Biochemist: An arginine on a strand, beside a hydrophobic patch, marks this site on a DUF4878 domain-containing protein from Sphingomonas sp. SORGH_AS_0879.

The target is: MNRFVILAIGCVSVGACSKTEKPEDVARAFIVDNAAGRGAEVLERIDPAVRPLAGMMVAAAPKTATSGPPPHGGIKTVEVLDTKTVDPDYAIVETVSHFGDGTEVSRTAKLRRVDGKWYITM

The starting nanobody is: QVQLQESGGGLVQPGGSLRLSCAASGTLFIFRVMGWYRQAPGKERELVASIIGDYFPNYAESVEGRFTISRDNVKNTLYLQMNSLKPEDTAMYYCRDDNYNSWGQGTQVTVSS

This is the structural model for those sequences.
């Protein structure tokens, strides 16, 4: 269906958001939260196995990086190009971020499923 | 694998500024951890600054307020803006990519009058 499903729109609906986020939904949310400087949300999506290392780095960050305008006009949309489940608990998601100035950046997410939930991993 | 190439080092007077660059190759992962380390003669290599993604920098206390780490994902380049440089900032500066467990070759920064 629509690959541009805006996660934030789905999550503002009354009732529960998606009961189980798909790997591509987790990757999109990670990119959006990271761009917005939402460190706590970013950390919660990181694989528990690597989270302590990431936590030391994120905990030192101030509440928001409020300096300056976002580079390249900020992220406008995040497109998912492909999702591959390498095995039942490991996925690779290919994304493209579309910036306000018209530039695009392709990025790859690696994800691991832990207790039925997908996490960003290294 | 990834290739990391530092540039921008040099000789500068106390109070001066330099901007280091680290051009990186390889896949852009959304969970990407990169950083700058330095090693002065006779000392251990120490973390100077690191960044997760675009917005979560971390700094050593000795450089906080003077150095700024940033990243341009379009250019796949990591930066370290160094202001108010002091003689104790003299060191070889290394770029590191945690995702690839890789180091650059380093660029020398020398602060002397």
């Amino acid at each position: 269906m629509n690959r541009f499903v805006i996660l934030a729109i789905g999550c503002v609906s009354v009732g529960a958001c998606s009961k189980t986020e798909k790997p591509e939904d987790v990757a999109r949310a990670f990119i959006v939260d990271n761009a917005a400087g939402r460190g706590a949300e970013v950390l919660e999506r990181i694989d528990p196995a690597v989270r302590p290392l990431a936590g030391m780095m994120v905990a030192a960050a101030p509440k928001t990086a409020t300096s300056g305008p976002p580079p390249h006009g900020g992220i406008k949309t995040v497109e998912v190009l492909d999702t591959k489940t390498v095995d039942p608990d490991y996925a690779i998601v290919e994304t493209v971020s579309h910036f306000g100035d018209g530039t695009e950046v392709s990025r790859t997410a690696k994800l691991r499923r832990v207790d039925g939930k997908w996490y960003i991993t290294m | 694998q990834v290739q990391l190439q530092e540039s921008g080092g040099g000789l500068v007077q106390p109070g001066g500024s330099l901007r280091l660059s680290c051009a990186a190759s390889g896949t852009l992962f959304i969970f990407r951890v990169m950083g700058w380390y330095r090693q002065a003669p006779g000392k251990e290599r120490e973390l100077v600054a690191s960044i997760i993604g675009d917005y979560f920098p971390n700094y050593a206390e000795s450089v906080e307020g003077r150095f700024t780490i940033s990243r341009d994902n379009v250019k796949n380049t990591l930066y370290l803006q160094m202001n108010s440089l002091k003689p104790e900032d003299t060191a070889m500066y290394y770029c590191r990519d945690d995702n690839y467990n890789s180091w650059g070759q380093g660029t020398q920064v020398t602060v002397s009058s």

How should I read the comparisons?

Structural biologist: Every structure and binding outcome here is computed, not measured. Each round is compared with the working design, the best so far. Numbering is sequential along each chain, without an antibody scheme.

Biochemist: What about isoleucine in place of both the binder's Phe31 and Tyr55?

Structural biologist: Predicted affinity barely changes, so neither stays. In CDR1, Ile31 loses target Phe30 and Val50 but keeps Ile46, Ile120, Thr121 and Met122, perhaps enough hydrophobic contact. In CDR2, Ile55 keeps target Asn34 and loses Ala35.

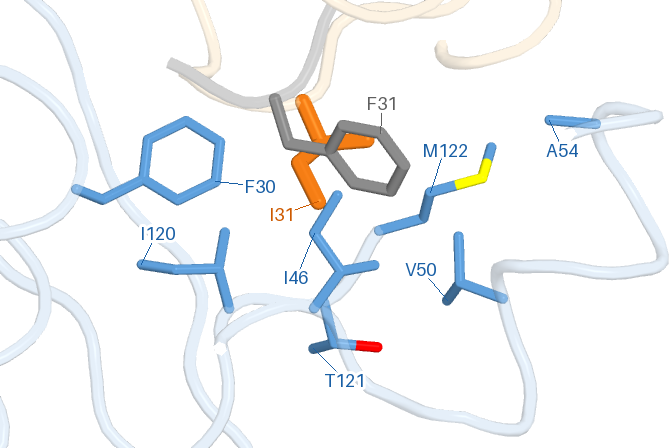
Isoleucine (orange) in place of Phe31 (gray), with target residues (blue) including Ile46 and Met122. Here and below, any dashes link polar atoms that lie close in one sampled model; the discussion ignores those that don't recur across predictions.

Biochemist: And aspartate in place of Asn58, in CDR2?

Structural biologist: Predicted affinity falls sharply. Asn58 rests against target Ala60, and the variant cannot be placed reliably. A charge may be costly beside that nonpolar residue.

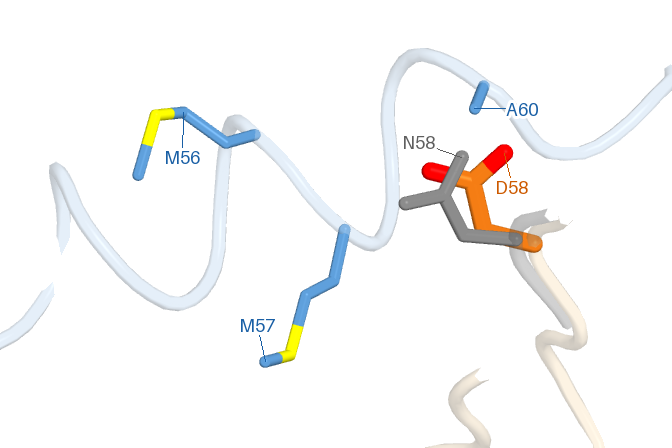
Aspartate in place of Asn58, overlaid on the earlier pose near target Met57 and Ala60.

Biochemist: Glycine in place of Asp54, with histidine in place of Tyr55?

Structural biologist: That scores far below the working design. Asp54 has a salt bridge to target Arg107, which glycine cannot make. With two mutations and no dependable pose, though, blame is uncertain.

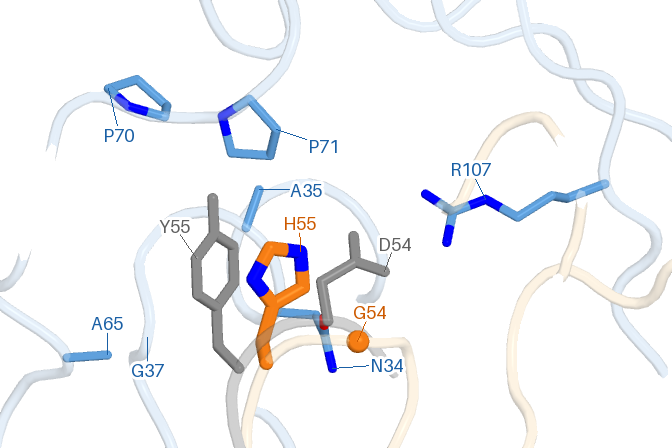
Gly54 and His55, overlaid on the earlier pose near target Asn34 and Arg107.

Biochemist: Glutamine in place of Ile30, plus methionine in place of Asn58?

Structural biologist: A much weaker binder is expected, with no trustworthy pose. CDR1's Ile30 nestles among target Phe30, Ile31, Ala109 and Ile120. A polar amide probably suits them poorly, though Met58 may contribute.

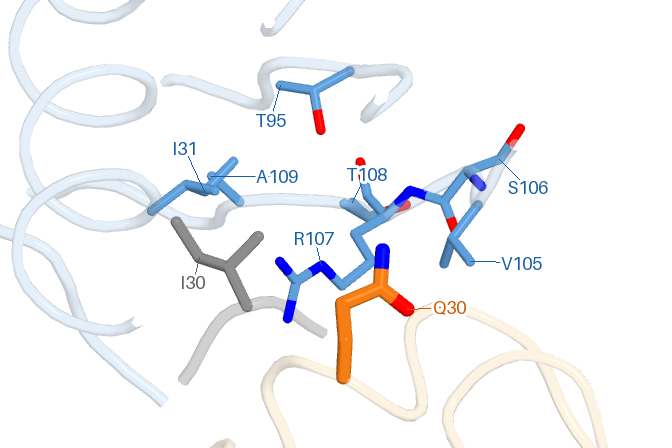
Glutamine in place of Ile30, overlaid on the earlier pose near target Ile31 and Ala109.

Biochemist: How about isoleucine in place of Leu28 and aspartate in place of Tyr55?

Structural biologist: They score about level, and neither is kept. In CDR1, Ile28 preserves leucine's contact with target Arg107 and backbone hydrogen bond to Thr108. Asp55 only grazes the surface tyrosine lies against.

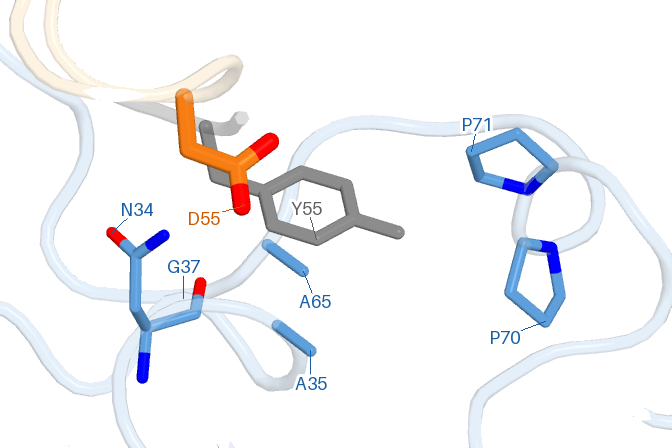
Aspartate in place of Tyr55, near target Asn34, Ala35 and Gly37.

Biochemist: And glycine in place of Tyr55, alone?

Structural biologist: Predicted affinity holds steady, and tyrosine stays. Glycine makes no lasting contact, while framework Asn73 and Asn76 gain hydrogen bonds to target Arg107. The ring appears dispensable.

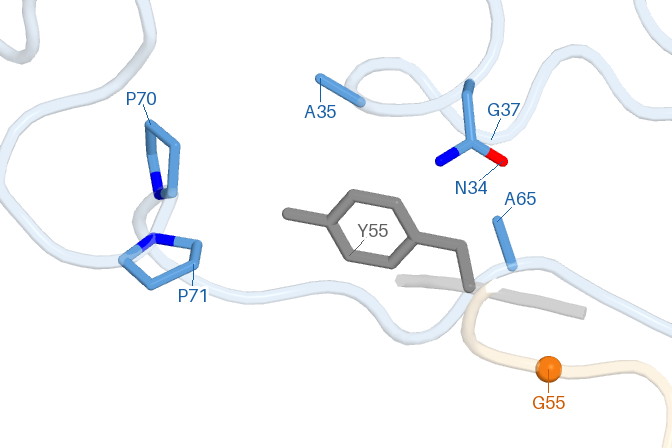
Glycine in place of Tyr55, near target Asn34 and Ala35.

Biochemist: Glutamine in place of Phe56, with tyrosine in place of Asn99?

Structural biologist: Predicted affinity falls steeply. Phe56 lies against target Asn34, Gly39, Val42 and Val58, and CDR3's Asn99 against Met122. Losing aromatic packing could matter, but the variant's pose is uncertain and neither mutation is isolated.

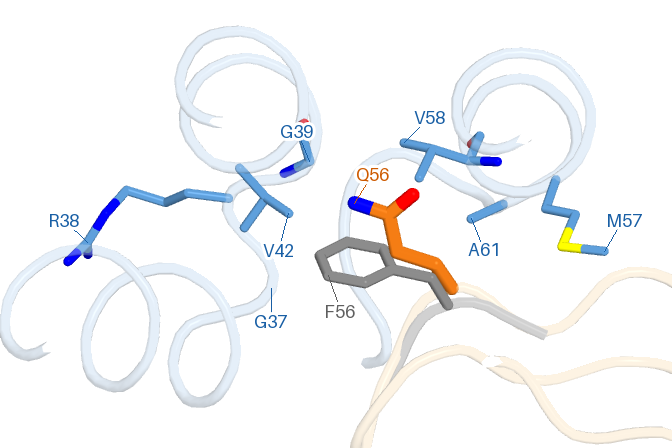
Glutamine in place of Phe56, overlaid on the earlier pose near target Gly39 and Val42.

Biochemist: Glutamine in place of Leu28, and serine in place of Asp54?

Structural biologist: The pair scores far below the working design, without a reliable pose. Both original side chains meet target Arg107, one through packing and one through charge, so either loss might hurt.

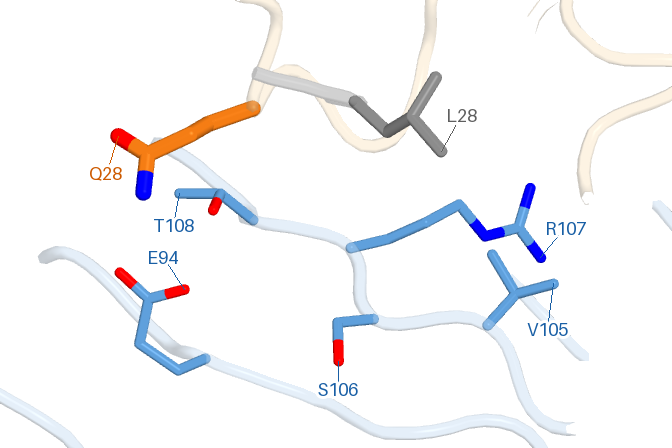
Glutamine in place of Leu28, overlaid on the earlier pose near target Arg107.

Biochemist: What does tyrosine in place of Ile30 do?

Structural biologist: It is expected to make a far weaker binder. The backbone bond to target Thr108 survives, but contacts with Ala27, Ala109 and Ile120 disappear. The ring seems too bulky to settle where isoleucine does.

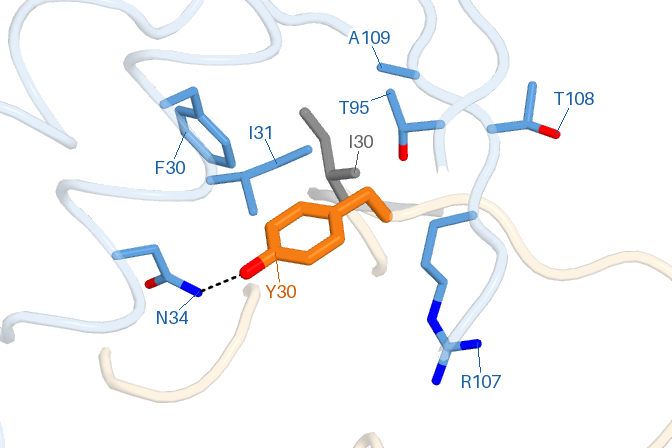
Tyrosine in place of Ile30, near target Phe30, Ile31 and Thr108.

Biochemist: Methionine in place of Asn99?

Structural biologist: Predicted affinity falls. Either residue touches target Met122, so that contact doesn't explain it. Binder Ile30 loses target Ile120, which may contribute.

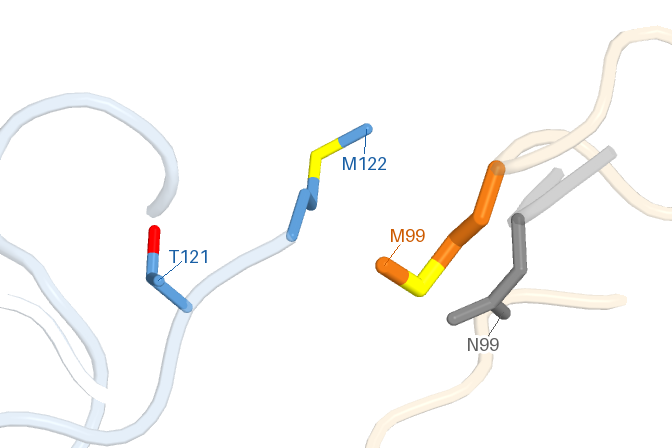
Methionine in place of Asn99, near target Thr121 and Met122.

Biochemist: And lysine in place of Asp54?

Structural biologist: Predicted affinity falls a long way, and no convincing pose emerges. The salt-bridge partner of target Arg107 becomes positive, so repulsion is a plausible cause.

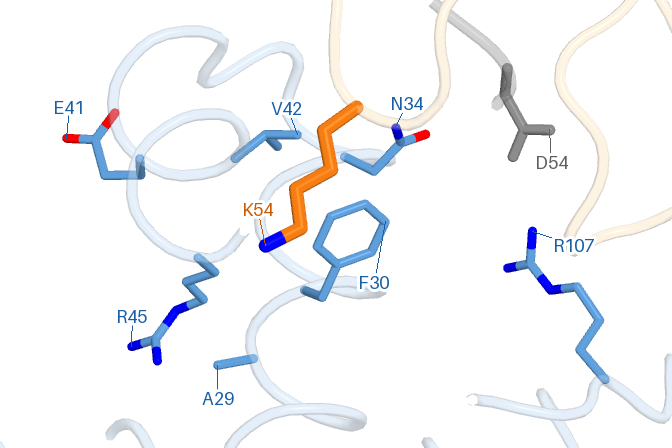
Lysine in place of Asp54, overlaid on the earlier pose near target Asn34 and Arg107.

Biochemist: Leucine in place of Phe29, together with tyrosine in place of Ile30?

Structural biologist: This scores far below the working design, and its placement is doubtful. Phe29 normally leans on target Thr108 and Lys110, but Tyr30 alone is damaging enough to account for the result.

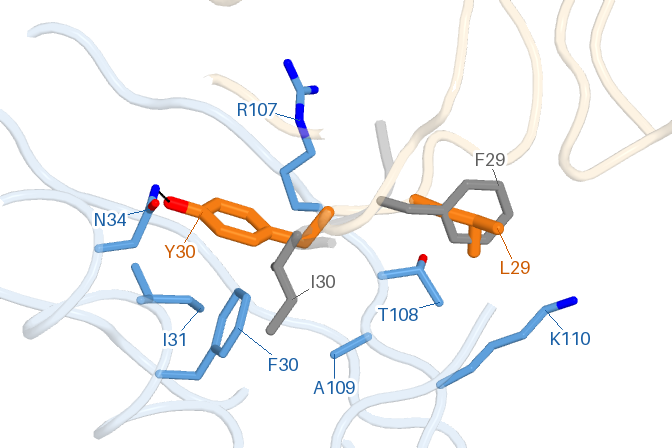
Leu29 and Tyr30 in the binder, near target Phe30, Thr108 and Lys110.

Biochemist: Histidine in place of Phe29, and valine in place of Phe31?

Structural biologist: A weaker binder is expected. His29 loses target Lys110, and Val31 reaches only Ile120 and Met122 of phenylalanine's partners. Thinner packing at either position could be responsible.

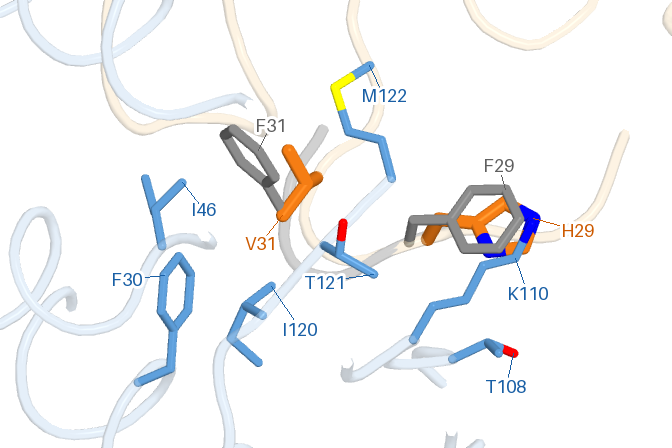
His29 and Val31 in the binder, near target Lys110, Ile120 and Met122.

Biochemist: What about asparagine in place of Tyr55?

Structural biologist: Predicted affinity rises, and this becomes the working design. Where tyrosine simply rests on target Asn34 and Ala35, asparagine hydrogen-bonds to their backbone. Its short amide probably suits those exposed peptide groups.

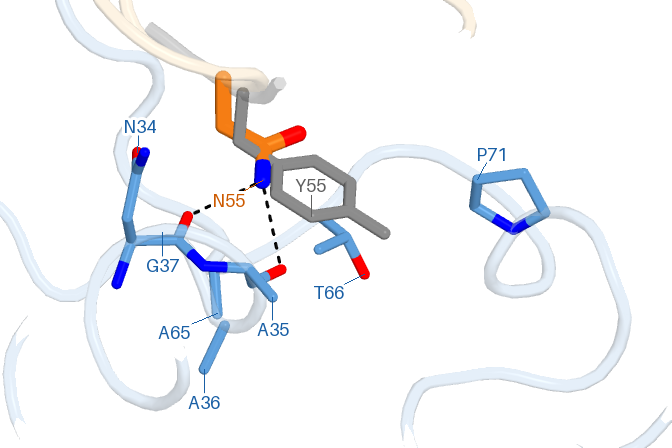
Asparagine in place of Tyr55, near target Asn34 and Ala35.

Biochemist: Methionine in place of Leu28, with glycine in place of Phe56?

Structural biologist: That scores far below the new working design, with no credible pose. Glycine removes a ring covering target Gly39, Val42, Met57 and their neighbours. That seems the likelier cause, although Met28 isn't cleared.

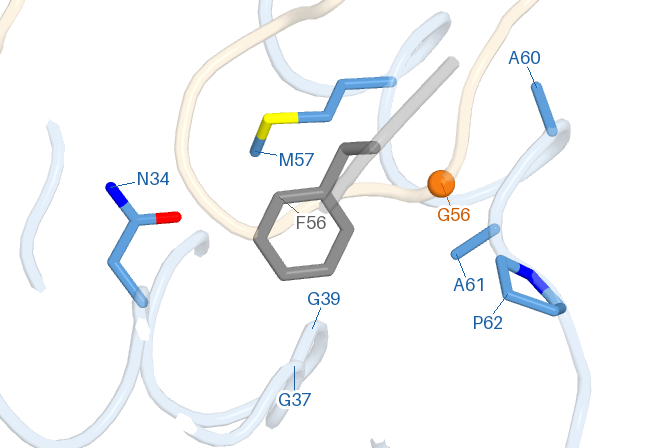
Glycine in place of Phe56, overlaid on the earlier pose near target Gly39 and Met57.

Biochemist: Isoleucine in place of Leu28, and valine in place of Ile30?

Structural biologist: A stronger binder is expected, and both carry forward. The backbone bonds to target Thr108 persist, while Val30 gives up target Ala27 and Ile120 and gains packing against Thr108. Beta-branched residues favor extended backbones, so this pair may fit the strand better, but the contacts don't settle why.

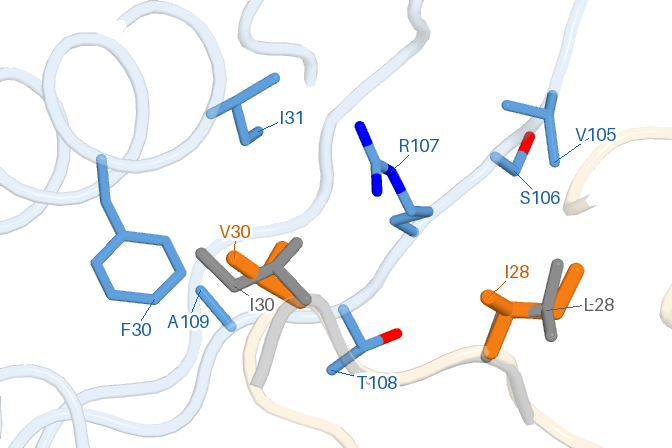
Ile28 and Val30 in the binder, near target Arg107, Thr108 and Ala109.

Biochemist: Arginine in place of Ile52?

Structural biologist: Predicted affinity falls heavily, leaving the pose unresolved. This CDR2 isoleucine touches target Ala54 and Met57, a nonpolar surface unlikely to welcome a long, charged side chain.

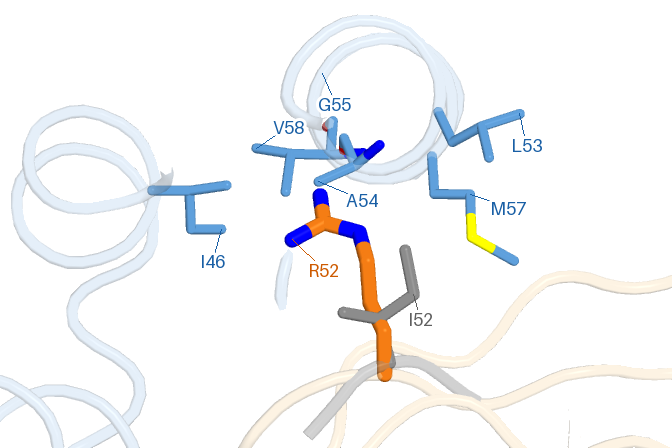
Arginine in place of Ile52, overlaid on the earlier pose near target Ala54 and Met57.

Biochemist: Aspartate in place of Phe29, plus tyrosine in place of Phe56?

Structural biologist: Predicted affinity is about the same, so neither is adopted. Asp29 trades packing for a salt bridge with target Lys110 and a backbone hydrogen bond to Arg107. The ring at 56 shifts from target Gly39, Val42 and Val58 to Met57 and Ala61. Gains and losses may cancel.

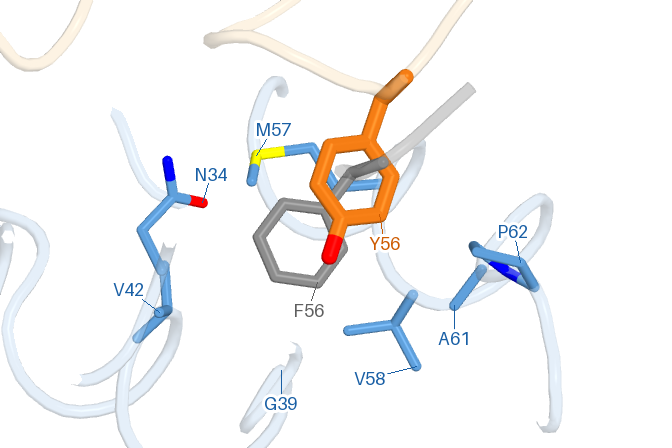
Tyrosine in place of Phe56, near target Val42, Met57 and Ala61.

Biochemist: Threonine in place of Gly53, and leucine in place of Asn55?

Structural biologist: Together they score above the working design, and both stay. Thr53 hydrogen-bonds to target Asn34, which glycine hardly reaches. Leu55 exchanges a hydrogen bond to that residue's backbone for packing against target Gly37 and Val42. The combination apparently outweighs losing the salt bridge between binder Asp54 and target Arg107.

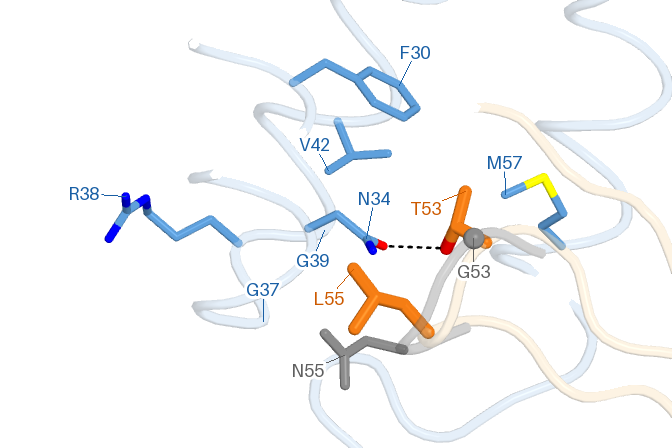
Thr53 and Leu55 in the binder, near target Asn34, Gly37 and Val42.

Biochemist: Which design comes out best overall?

Structural biologist: That one, carrying Ile28, Val30, Thr53 and Leu55. Its modelled interface is confident, and its predicted affinity is far above the starting nanobody's.

Its sequence is: QVQLQESGGGLVQPGGSLRLSCAASGTIFVFRVMGWYRQAPGKERELVASIITDLFPNYAESVEGRFTISRDNVKNTLYLQMNSLKPEDTAMYYCRDDNYNSWGQGTQVTVSS

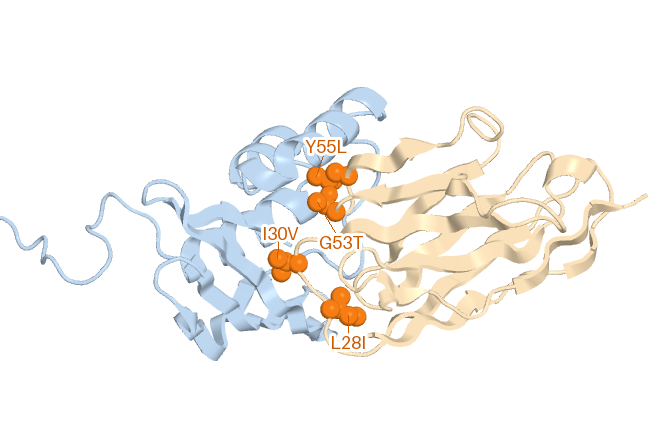
The final complex, target pale blue and binder pale orange, with side chains changed from the start as orange spheres.

Biochemist: So what does this target want from a binder?

Structural biologist: The predictions favor a CDR1 whose backbone pairs with target Thr108 at binder positions 28 and 30, both branched and aliphatic, with 30 kept compact. A sizeable hydrophobic residue at 31 covers target Ile46, Ile120 and Met122.

In CDR2, they favor a nonpolar residue at 52 and an aromatic one at 56, both near target Met57, plus hydrogen bonding to target Asn34. That can come from Asn55, or from Thr53 with leucine packing at 55. Asp54 is worth keeping: every variant replacing it fares badly, and it ends up engaging target Asn34 even without its salt bridge.

They disfavor tyrosine at 30, positive charge at 52 or 54, aspartate at 58 and methionine at 99. Paired mutations also suggest avoiding a polar residue at 30 or removing the ring at 56.